# Editing a nanobody against precorrin-2 dehydrogenase

The target was an archaeal precorrin-2 dehydrogenase.

Target sequence: MLPLFVELGGKRAAVFGAGPVGVRKANYLVQEAEVAAIALDFAEGLDPRVRRVMADARQSMDVWMEWADLVVAATDDIELNALLAAEASKRGRPFNRADAPSTFLIPSVVSREGYTVAISTLGRSPAMSRFLRLKLESDLDGRYDLMVRLQEELRDAARGTMSSQGERERYLRSILEDREVWELLEDDYGRARELALSRMVG

Starting nanobody, numbered sequentially along the chain: EVKLVESGGGLVQPGGSLRLSCAASGSVSNIYGMGWYRQTPGKQRDLVADININRKIRYGDSVKGRFTISRDNTKNTVYLQMNSLKPEDTAVYYCYGNEQQGPVYWGQGTQVTVSS

Computed backbone of the complex, before any changes:
Amino acid sequence: MLPLFVELGGKRAAVFGAGPVGVRKANYLVQEAEVAAIALDFAEGLDPRVRRVMADARQSMDVWMEWADLVVAATDDIELNALLAAEASKRGRPFNRADAPSTFLIPSVVSREGYTVAISTLGRSPAMSRFLRLKLESDLDGRYDLMVRLQEELRDAARGTMSSQGERERYLRSILEDREVWELLEDDYGRARELALSRMVG
Amino acid sequence: EVKLVESGGGLVQPGGSLRLSCAASGSVSNIYGMGWYRQTPGKQRDLVADININRKIRYGDSVKGRFTISRDNTKNTVYLQMNSLKPEDTAVYYCYGNEQQGPVYWGQGTQVTVSS
């Protein structure tokens, strides 16, 4: 299984089941996709952007699988989840299933303004995935977003003063290794930027 | 667990302005989207505006062009600038936050009243 970042804008996801697991997966997908959650009951915390479809999954699955680009089988019924996965597979729909192998996985993520880190143990240890996420959330403080922003600005400036791609790449990397620049980022971004620009020999 | 605290509501005349703010505290590292819903008595909560961590914005149709949402990721705070207010904007405004892979959270609400 290869990690990919994919655009879900314009895509449709059918989430069968709306217990705590179904709610978490629907809430994640609805950030970019159009999501319908199909269930007889809905747990608290479901995102208001998720379309609530109060229906029996067995009776309605054909309709929603025809509508969907992605399928999530998140009911508390193992046999129903297997049926949902089989029907999705017949239609060539990617499916996610909590209780057995899936054709796509929803990773643990650290999302920031300027970057995203996706973490998966490929189902081997959900506890390790959570542990790694929390560790990275702690280690990747606010300076990392600021450095992404600074690197974009410096890249633009370097294109105006350095003709060689190799020189620009070495310069940008040198700023990532510059302790003084890192220490200024949160306290005085403007001064961090001035310092970084002063190291450009162009 | 995330706690959301709204401020800035009140009474204003038609055509006036208000600025709402909402600060998130607690386990804020998982907050992805923040925004505002509003509710009048006997009706469901309607989207006013939301903004995710990468600043993608959505507005409800009735407020486009009059309201502006913004976000300070360093303070985990979302702001709603409400201009050209109408009596129809009278409602309880709820701050809203979502976790990327978890539940949504609601504030306690702040009353906005637009009347002469």
């Amino acid at each position: 299984m290869l990690p990919l970042f994919v655009e879900l804008g314009g895509k449709r996801a059918a989430v069968f089941g709306a217990g705590p697991v179904g709610v978490r997966k629907a809430n994640y997908l609805v950030q970019e996709a159009e999501v319908a959650a199909i269930a007889l009951d809905f747990a608290e915390g479901l995102d208001p952007r998720v379309r609530r479809v109060m229906a029996d999954a067995r009776q309605s699955m054909d309709v929603w699988m025809e509508w969907a680009d992605l399928v999530v089988a998140a009911t508390d019924d193992i046999e129903l989840n297997a049926l949902l996965a089989a029907e999705a597979s017949k239609r060539g729909r990617p499916f996610n299933r909590a209780d057995a192998p899936s054709t796509f996985l929803i990773p643990s993520v650290v999302s920031r303004e300027g970057y995203t880190v996706a973490i998966s143990t490929l189902g081997r240890s959900p506890a390790m995935s959570r542990f790694l996420r929390l560790k990275l959330e702690s280690d990747l403080d606010g300076r990392y977003d600021l450095m992404v922003r600074l690197q974009e600005e410096l890249r633009d400036a370097a294109r105006g003063t350095m003709s060689s791609q190799g020189e620009r790449e070495r310069y940008l990397r040198s700023i990532l290794e510059d302790r003084e620049v890192w220490e200024l980022l949160e306290d005085d971004y403007g001064r961090a930027r001035e310092l970084a620009l002063s190291r450009m020999v162009g | 667990e995330v706690k959301l605290v709204e401020s800035g509501g009140g009474l204003v005349q038609p055509g006036g302005s208000l600025r709402l703010s909402c600060a998130a505290s607690g386990s804020v590292s998982n907050i992805y989207g923040m925004g505002w819903y509003r509710q009048t008595p006997g009706k469901q909560r309607d989207l006013v505006a939301d903004i995710n961590i990468n600043r993608k914005i959505r507005y409800g149709d009735s407020v486009k062009g009059r309201f502006t949402i913004s976000r300070d990721n360093t303070k985990n705070t979302v702001y709603l600038q409400m201009n050209s207010l109408k009596p129809e904007d009278t409602a309880v405004y709820y701050c809203y936050g979502n976790e990327q892979q978890g539940p949504v959270y609601w504030g306690q609400g702040t009353q906005v009243t637009v009347s002469s």

All structures and binding outcomes reported here were computed, and none was measured.

## Round 1: G102V

Following G102V, the complex was predicted to be far less stable. In the starting design, G102 in CDR3 hydrogen-bonded through its backbone to target N27. The valine variant could not be placed reliably on the target, so its contacts were unknown. Glycine's small size or backbone flexibility may have been needed here. The starting sequence remained the working design.

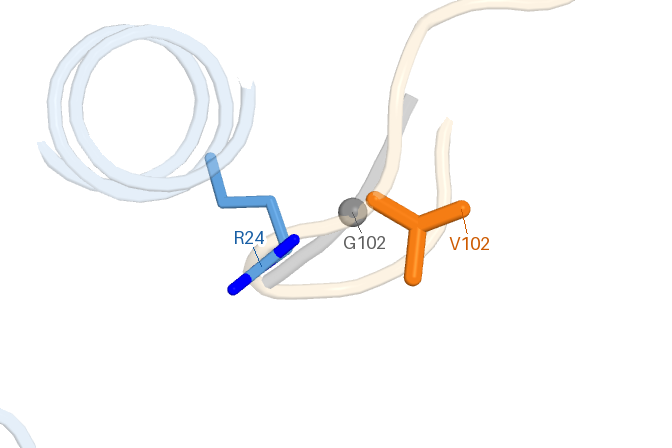
G102V beside target R24, with the old side chain in gray, the new one in orange and target residues in blue. Dashes in these pictures mark polar contacts in a single prediction; the text counts only contacts that most of the models share.

## Round 2: Q101D

With Q101D in place, predicted binding was weaker than for the working design. Q101 in CDR3 had rested against target Y28 and V109 and hydrogen-bonded to the target backbone at P107 and V109. No dependable pose emerged for the variant. Aspartate is shorter and lacks glutamine's amide donor, which could have compromised those bonds. The edit was dropped.

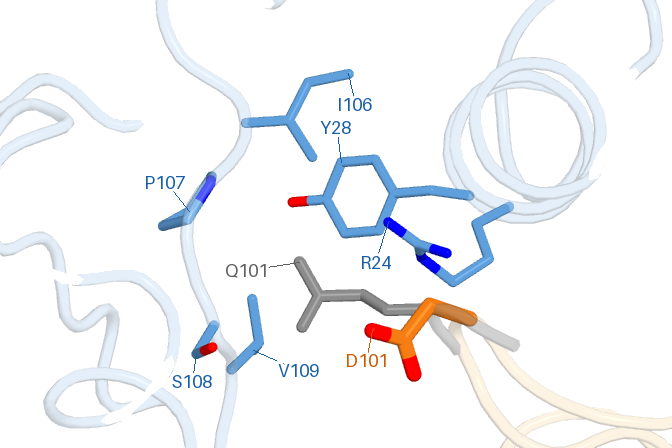
Q101D with target R24, Y28, P107 and V109.

## Round 3: E99T

Following E99T, the target was expected to be bound better than by the working design. E99 in CDR3 had only grazed target Q31, and threonine made no persistent contact. Nearby, binder P103 gained packing against target G45. The benefit may therefore have been indirect, arising from loop shape or the removal of a negative charge. E99T entered the working design.

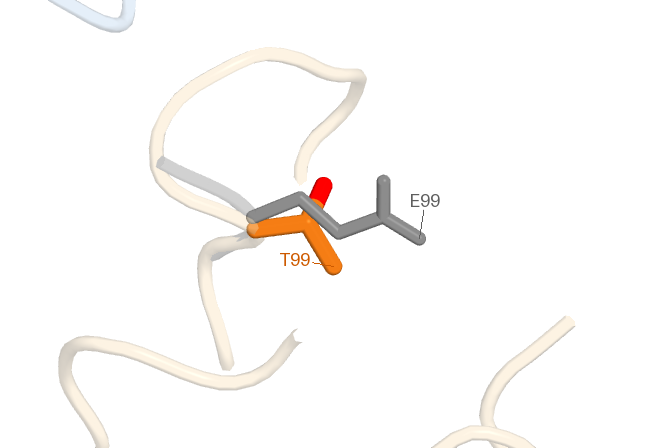
E99T, with no target residue close enough to be drawn.

## Round 4: Q101D

Adding Q101D to the binder, which now carried E99T, was predicted to weaken binding. Aspartate lay against target R24 and formed a salt bridge with target R133, replacing glutamine's contacts with target Y28, P107 and V109. Binder N54 and R58 gained hydrogen bonds to the target backbone, while R58 lost packing against target R49. The new interactions apparently did not make up for those of the glutamine, and Q101 was retained.

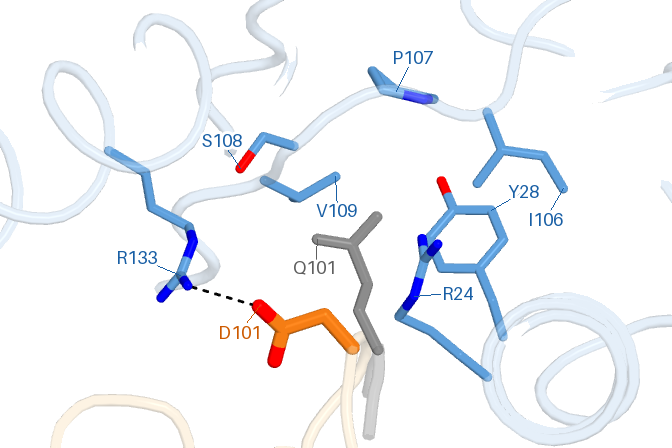
Q101D with target R24, Y28, P107, V109 and R133.

## Round 5: G102Q

Against the target, the G102Q variant was predicted to perform far worse than the working design. Its position on the target was uncertain, leaving the fate of the backbone bond to target N27 unresolved. Glutamine is polar and flexible, yet it fared much as valine had, suggesting that the difficulty went beyond hydrophobicity or branching. Glycine stayed.

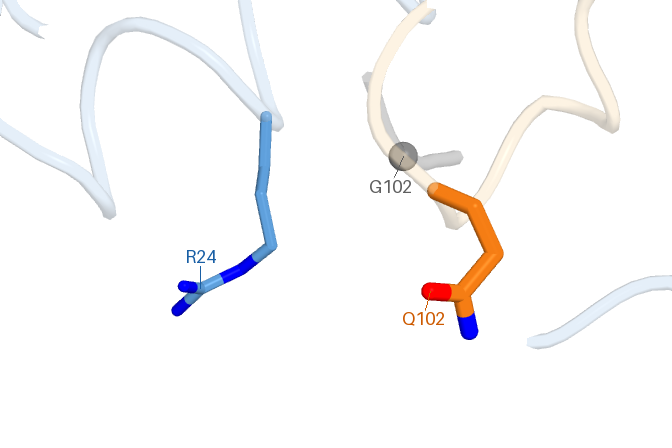
G102Q beside target R24.

## Round 6: Q101F

Predicted affinity for the Q101F variant went down. Phenylalanine packed against target R24, Y28, I106 and V109 but could not reproduce glutamine's hydrogen bonds to the target backbone. Binder P103 also lost its packing against target G45, and binder V104 lost its backbone bond to the same residue. Gains elsewhere, including salt bridges from binder K56 to target E7 and E32, seemed insufficient to offset the disturbance to CDR3. The edit was not kept.

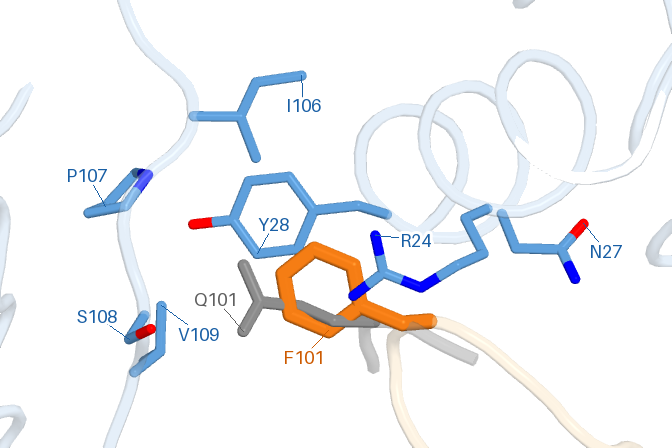
Q101F with target R24, Y28, I106 and V109.

## Round 7: V104K

Following V104K, the modelled complex was much less stable. V104 in CDR3 had formed a backbone-to-backbone hydrogen bond with target G45 and packed against G45 and D47 in that target loop. The variant yielded no trustworthy pose. Although lysine could in principle pair with target D47, a compact side chain probably fitted the loop better. Valine was retained.

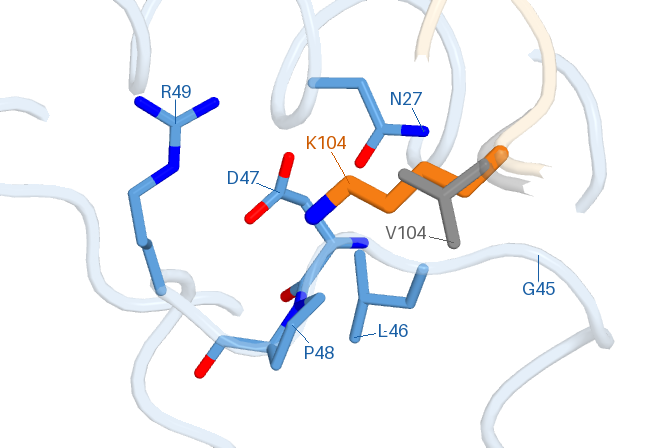
V104K, laid onto the earlier design's pose, with target G45, D47 and P48.

## Round 8: Y32Q

With Y32Q in place, computed binding was far weaker than for the working design. Y32 in CDR1 had lain against target Q31 and S111. Glutamine kept the packing with Q31 and hydrogen-bonded to S111, while binder Q100 exchanged its own bond to S111 for bonds to target Q31 and V109. This rearranged polar network appeared to be a poor substitute for the broad aromatic ring. The edit was rejected.

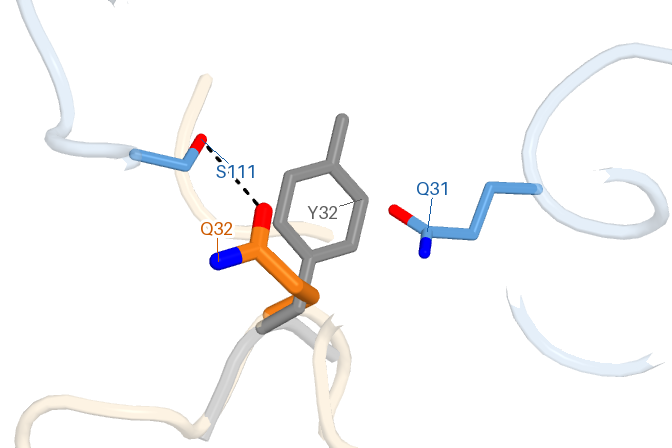
Y32Q with target Q31 and S111.

## Round 9: Y96N

Following Y96N, the target was predicted to be bound less well than by the working design. Y96, at the base of CDR3, had hydrogen-bonded to target D47 and R49 and packed against target D47 and P48. Asparagine made only marginal contact with P48. It was probably too short to supply either the packing or the polar reach of tyrosine, which was kept.

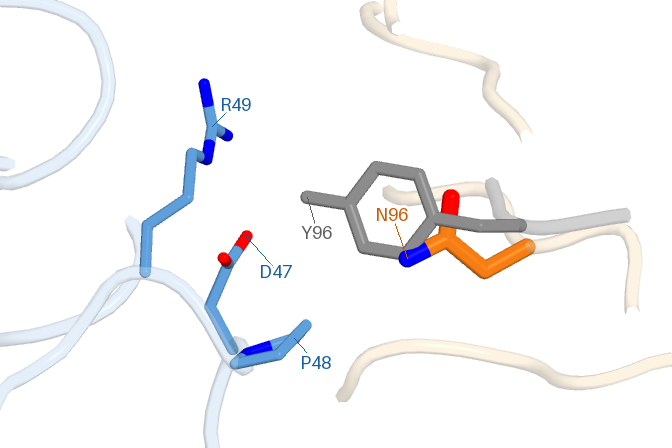
Y96N with target D47, P48 and R49.

## Round 10: S29L and V104N

Adding S29L and V104N together was expected to make binding weaker. In CDR1, S29 had scarcely reached target E137, whereas leucine packed against target D141 and bonded through its backbone to target R112. Binder N30 and Y32 also gained contacts.

In CDR3, asparagine lost valine's hold on target G45 and D47, and the contacts of binder G102 with target N27 and binder P103 with target G45 disappeared. These losses plausibly outweighed the CDR1 gains, although neither edit was tested alone. Both were dropped.

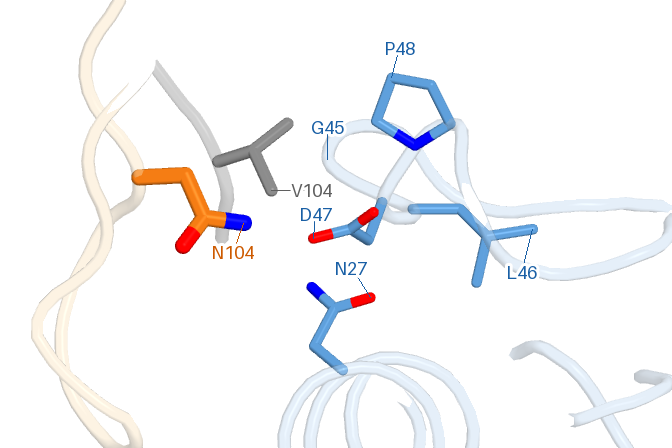
V104N with target N27, G45 and D47.

## Round 11: G102E

The G102E variant performed far worse than the working design in the predictions. Glutamate formed a salt bridge with target R133 in place of glycine's backbone bond to target N27, and binder Q101 lost its packing against target Y28. New contacts from binder N30 to target E137 and binder K56 to target E7 did not rescue the variant. Even a complementary charge seemed unable to replace the fit that glycine allowed, and the edit was discarded.

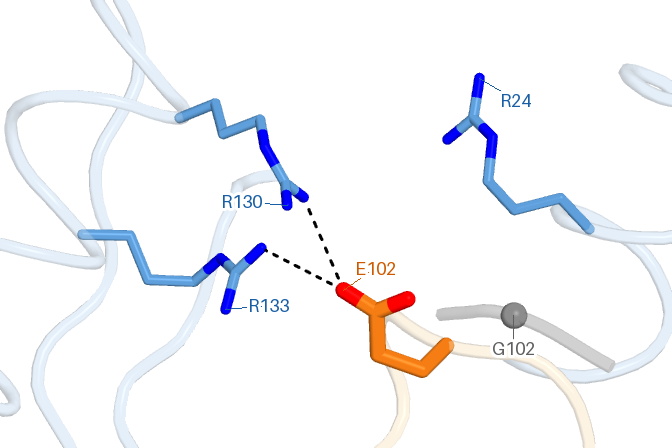
G102E with target R24, R130 and R133.

## Round 12: G102V

Predicted affinity fell sharply when G102V was made in the design carrying E99T. As in round 1, glycine's backbone bond to target N27 gave way to a complex with no reliable pose. E99T had apparently not made this position more tolerant of a side chain. The working design was unchanged.

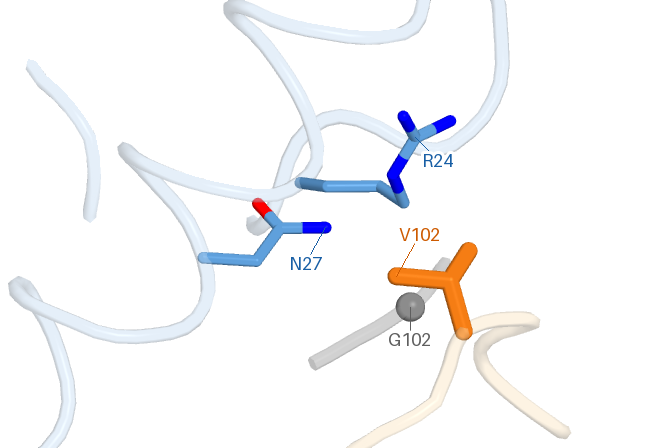
G102V with target R24 and N27.

## Round 13: N54K and R58H

Following N54K and R58H, both in CDR2, the complex was predicted to be more stable. Binder N54 had only brushed target E113, but the longer lysine hydrogen-bonded to target T116 and to the target backbone at R112 and Y115. Binder R58 had lain against target R49, bringing positive charges together, whereas histidine made no lasting contact. Binder N98 lost a hydrogen bond to target Q31.

The gain could have come from the lysine's bonds, relief of charge repulsion or both, since the edits were not separated. Both were carried forward.

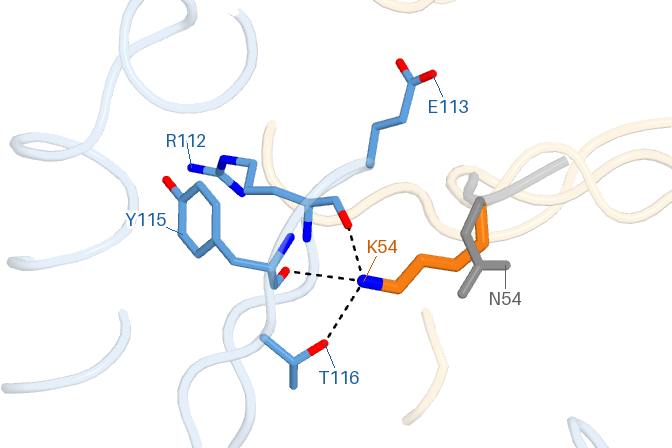
N54K with target R112, E113, Y115 and T116.

## Round 14: Y32N

With Y32N in place, modelled binding was weaker than for the working design. Asparagine hydrogen-bonded to target Q31 but gave up the ring's packing against target Q31 and S111. CDR3 contacts shifted too: Q100 traded target Y28 for new contacts with Q31 and S111, and binder Q101 lost its bond to the backbone of target V109. As with Y32Q, an amide seemed unable to stand in for the aromatic surface. Tyrosine was retained.

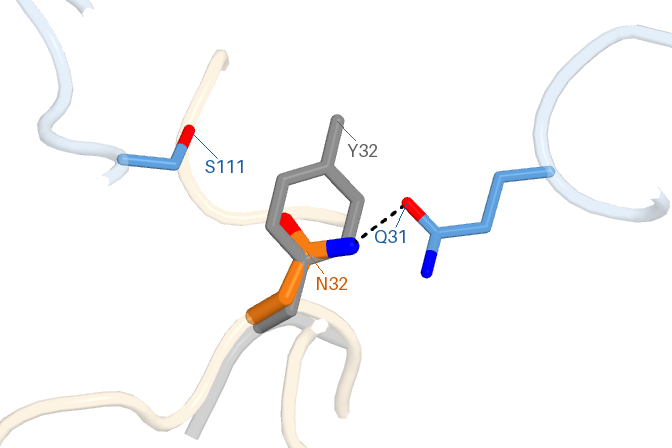
Y32N with target Q31 and S111.

## Round 15: G33T

Following G33T, the target was expected to be bound better than by the working design. G33 in CDR1 had made no consistent contact, while threonine hydrogen-bonded to target Q31. In CDR3, N98 gained bonds to target Q31, D47 and the backbone of N27. This network appeared to outweigh the loss of binder Q100's backbone bond to target Y28 and of binder Q101's packing against target Y28 and V109. G33T joined the working design.

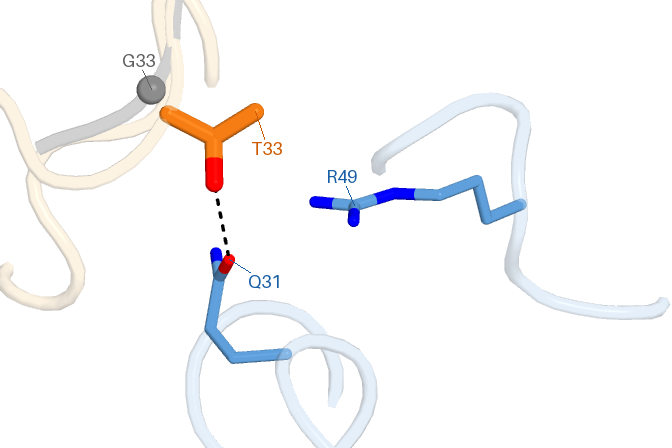
G33T with target Q31 and R49.

## Round 16: D50Y and G102M

Adding D50Y and G102M was predicted to weaken binding. In CDR2, tyrosine packed against target R49, which aspartate had hardly reached. In CDR3, methionine made only glancing contact with target N27 where glycine had formed a backbone bond. Binder Y32 and N98 gained contacts, but binder Y96 lost its hold on target D47 and P48. Earlier results at position 102 made G102M a likely contributor, although the effect of each edit remained unresolved. Neither was kept.

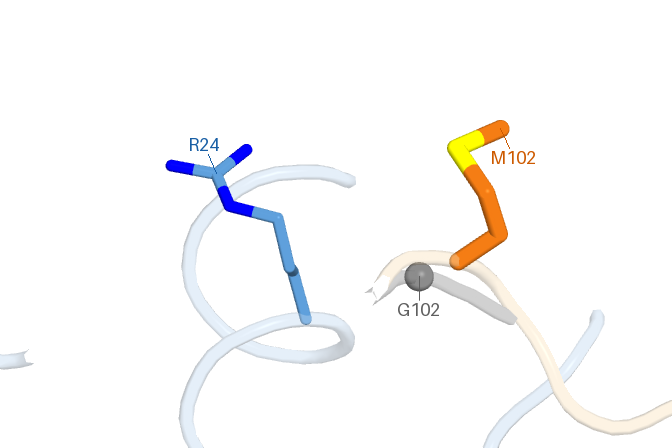
G102M beside target R24.

## Round 17: N98T

Against the target, the N98T variant was computed to perform far worse than the working design. Asparagine's hydrogen bonds to target N27, Q31 and D47 were lost, and threonine made only faint contacts. Binder Y96 also disengaged from target D47 and P48. Gains elsewhere, including a salt bridge from binder D50 to target R49, did not compensate. Threonine probably lacked the reach and bonding geometry with which the amide had linked the target's helix and loop. N98 stayed.

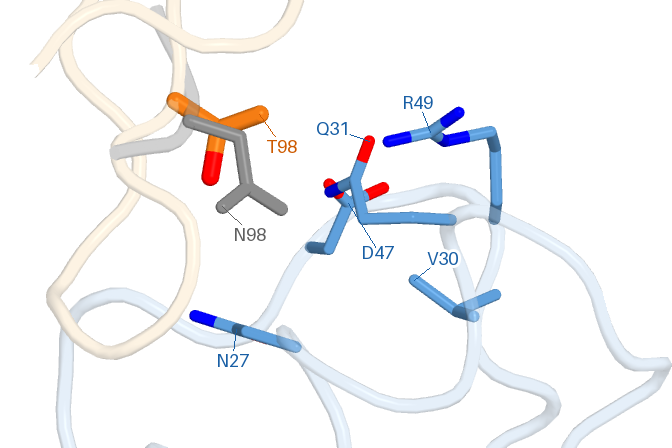
N98T with target N27, Q31, D47 and R49.

## Round 18: Q100N

Predicted affinity for the Q100N variant stayed about the same. The shorter amide in CDR3 still packed against target Y28 but lost the packing against target Q31 and the hydrogen bond to target S111. Those contacts thus seemed to contribute little in this design. The working design kept Q100.

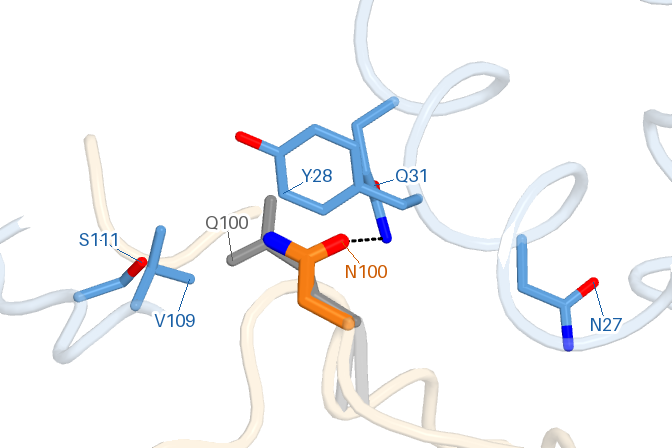
Q100N with target Y28, Q31 and S111.

## Final design

The best design carried G33T, N54K, R58H and E99T. It was predicted to bind far better than the starting nanobody, and its interface was modelled with confidence.

Final sequence: EVKLVESGGGLVQPGGSLRLSCAASGSVSNIYTMGWYRQTPGKQRDLVADINIKRKIHYGDSVKGRFTISRDNTKNTVYLQMNSLKPEDTAVYYCYGNTQQGPVYWGQGTQVTVSS

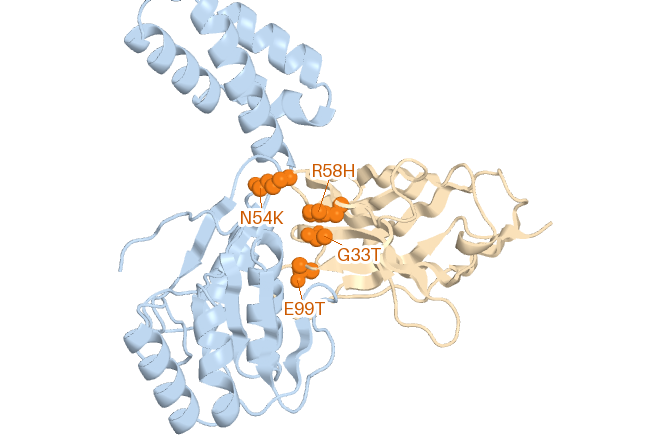
The whole final complex, with the target in pale blue, the binder in pale orange and side chains that differ from the start as orange spheres.

## What the predictions favored

The predictions favored a binder that spanned the target helix bearing N27, Y28 and Q31 and the target loop from G45 to R49. On the binder, this called for aromatic packing from Y32 and Y96, a small hydroxyl side chain at 33, and hydrogen-bonding amides at N98 and Q101. Glycine at 102 and a compact valine at 104 supported backbone bonds to the target. Position 100 tolerated a shorter amide, and threonine was preferred to glutamate at 99 despite having no steady contact.

Around target S111 to T116, the favored design used binder I53 for packing, K54 and N73 for hydrogen bonds, and R55 for a salt bridge with target E113. Of these binder positions only 54 was varied, and its lysine was favored jointly with the removal of binder R58 from beside target R49.

The predictions argued against adding a side chain at binder position 102, replacing Y32 or Y96 with amides, giving up the amide at 98 or 101, and placing a charged or polar residue at 104. New salt bridges or extra packing did not improve predicted binding when they came at the cost of these residues.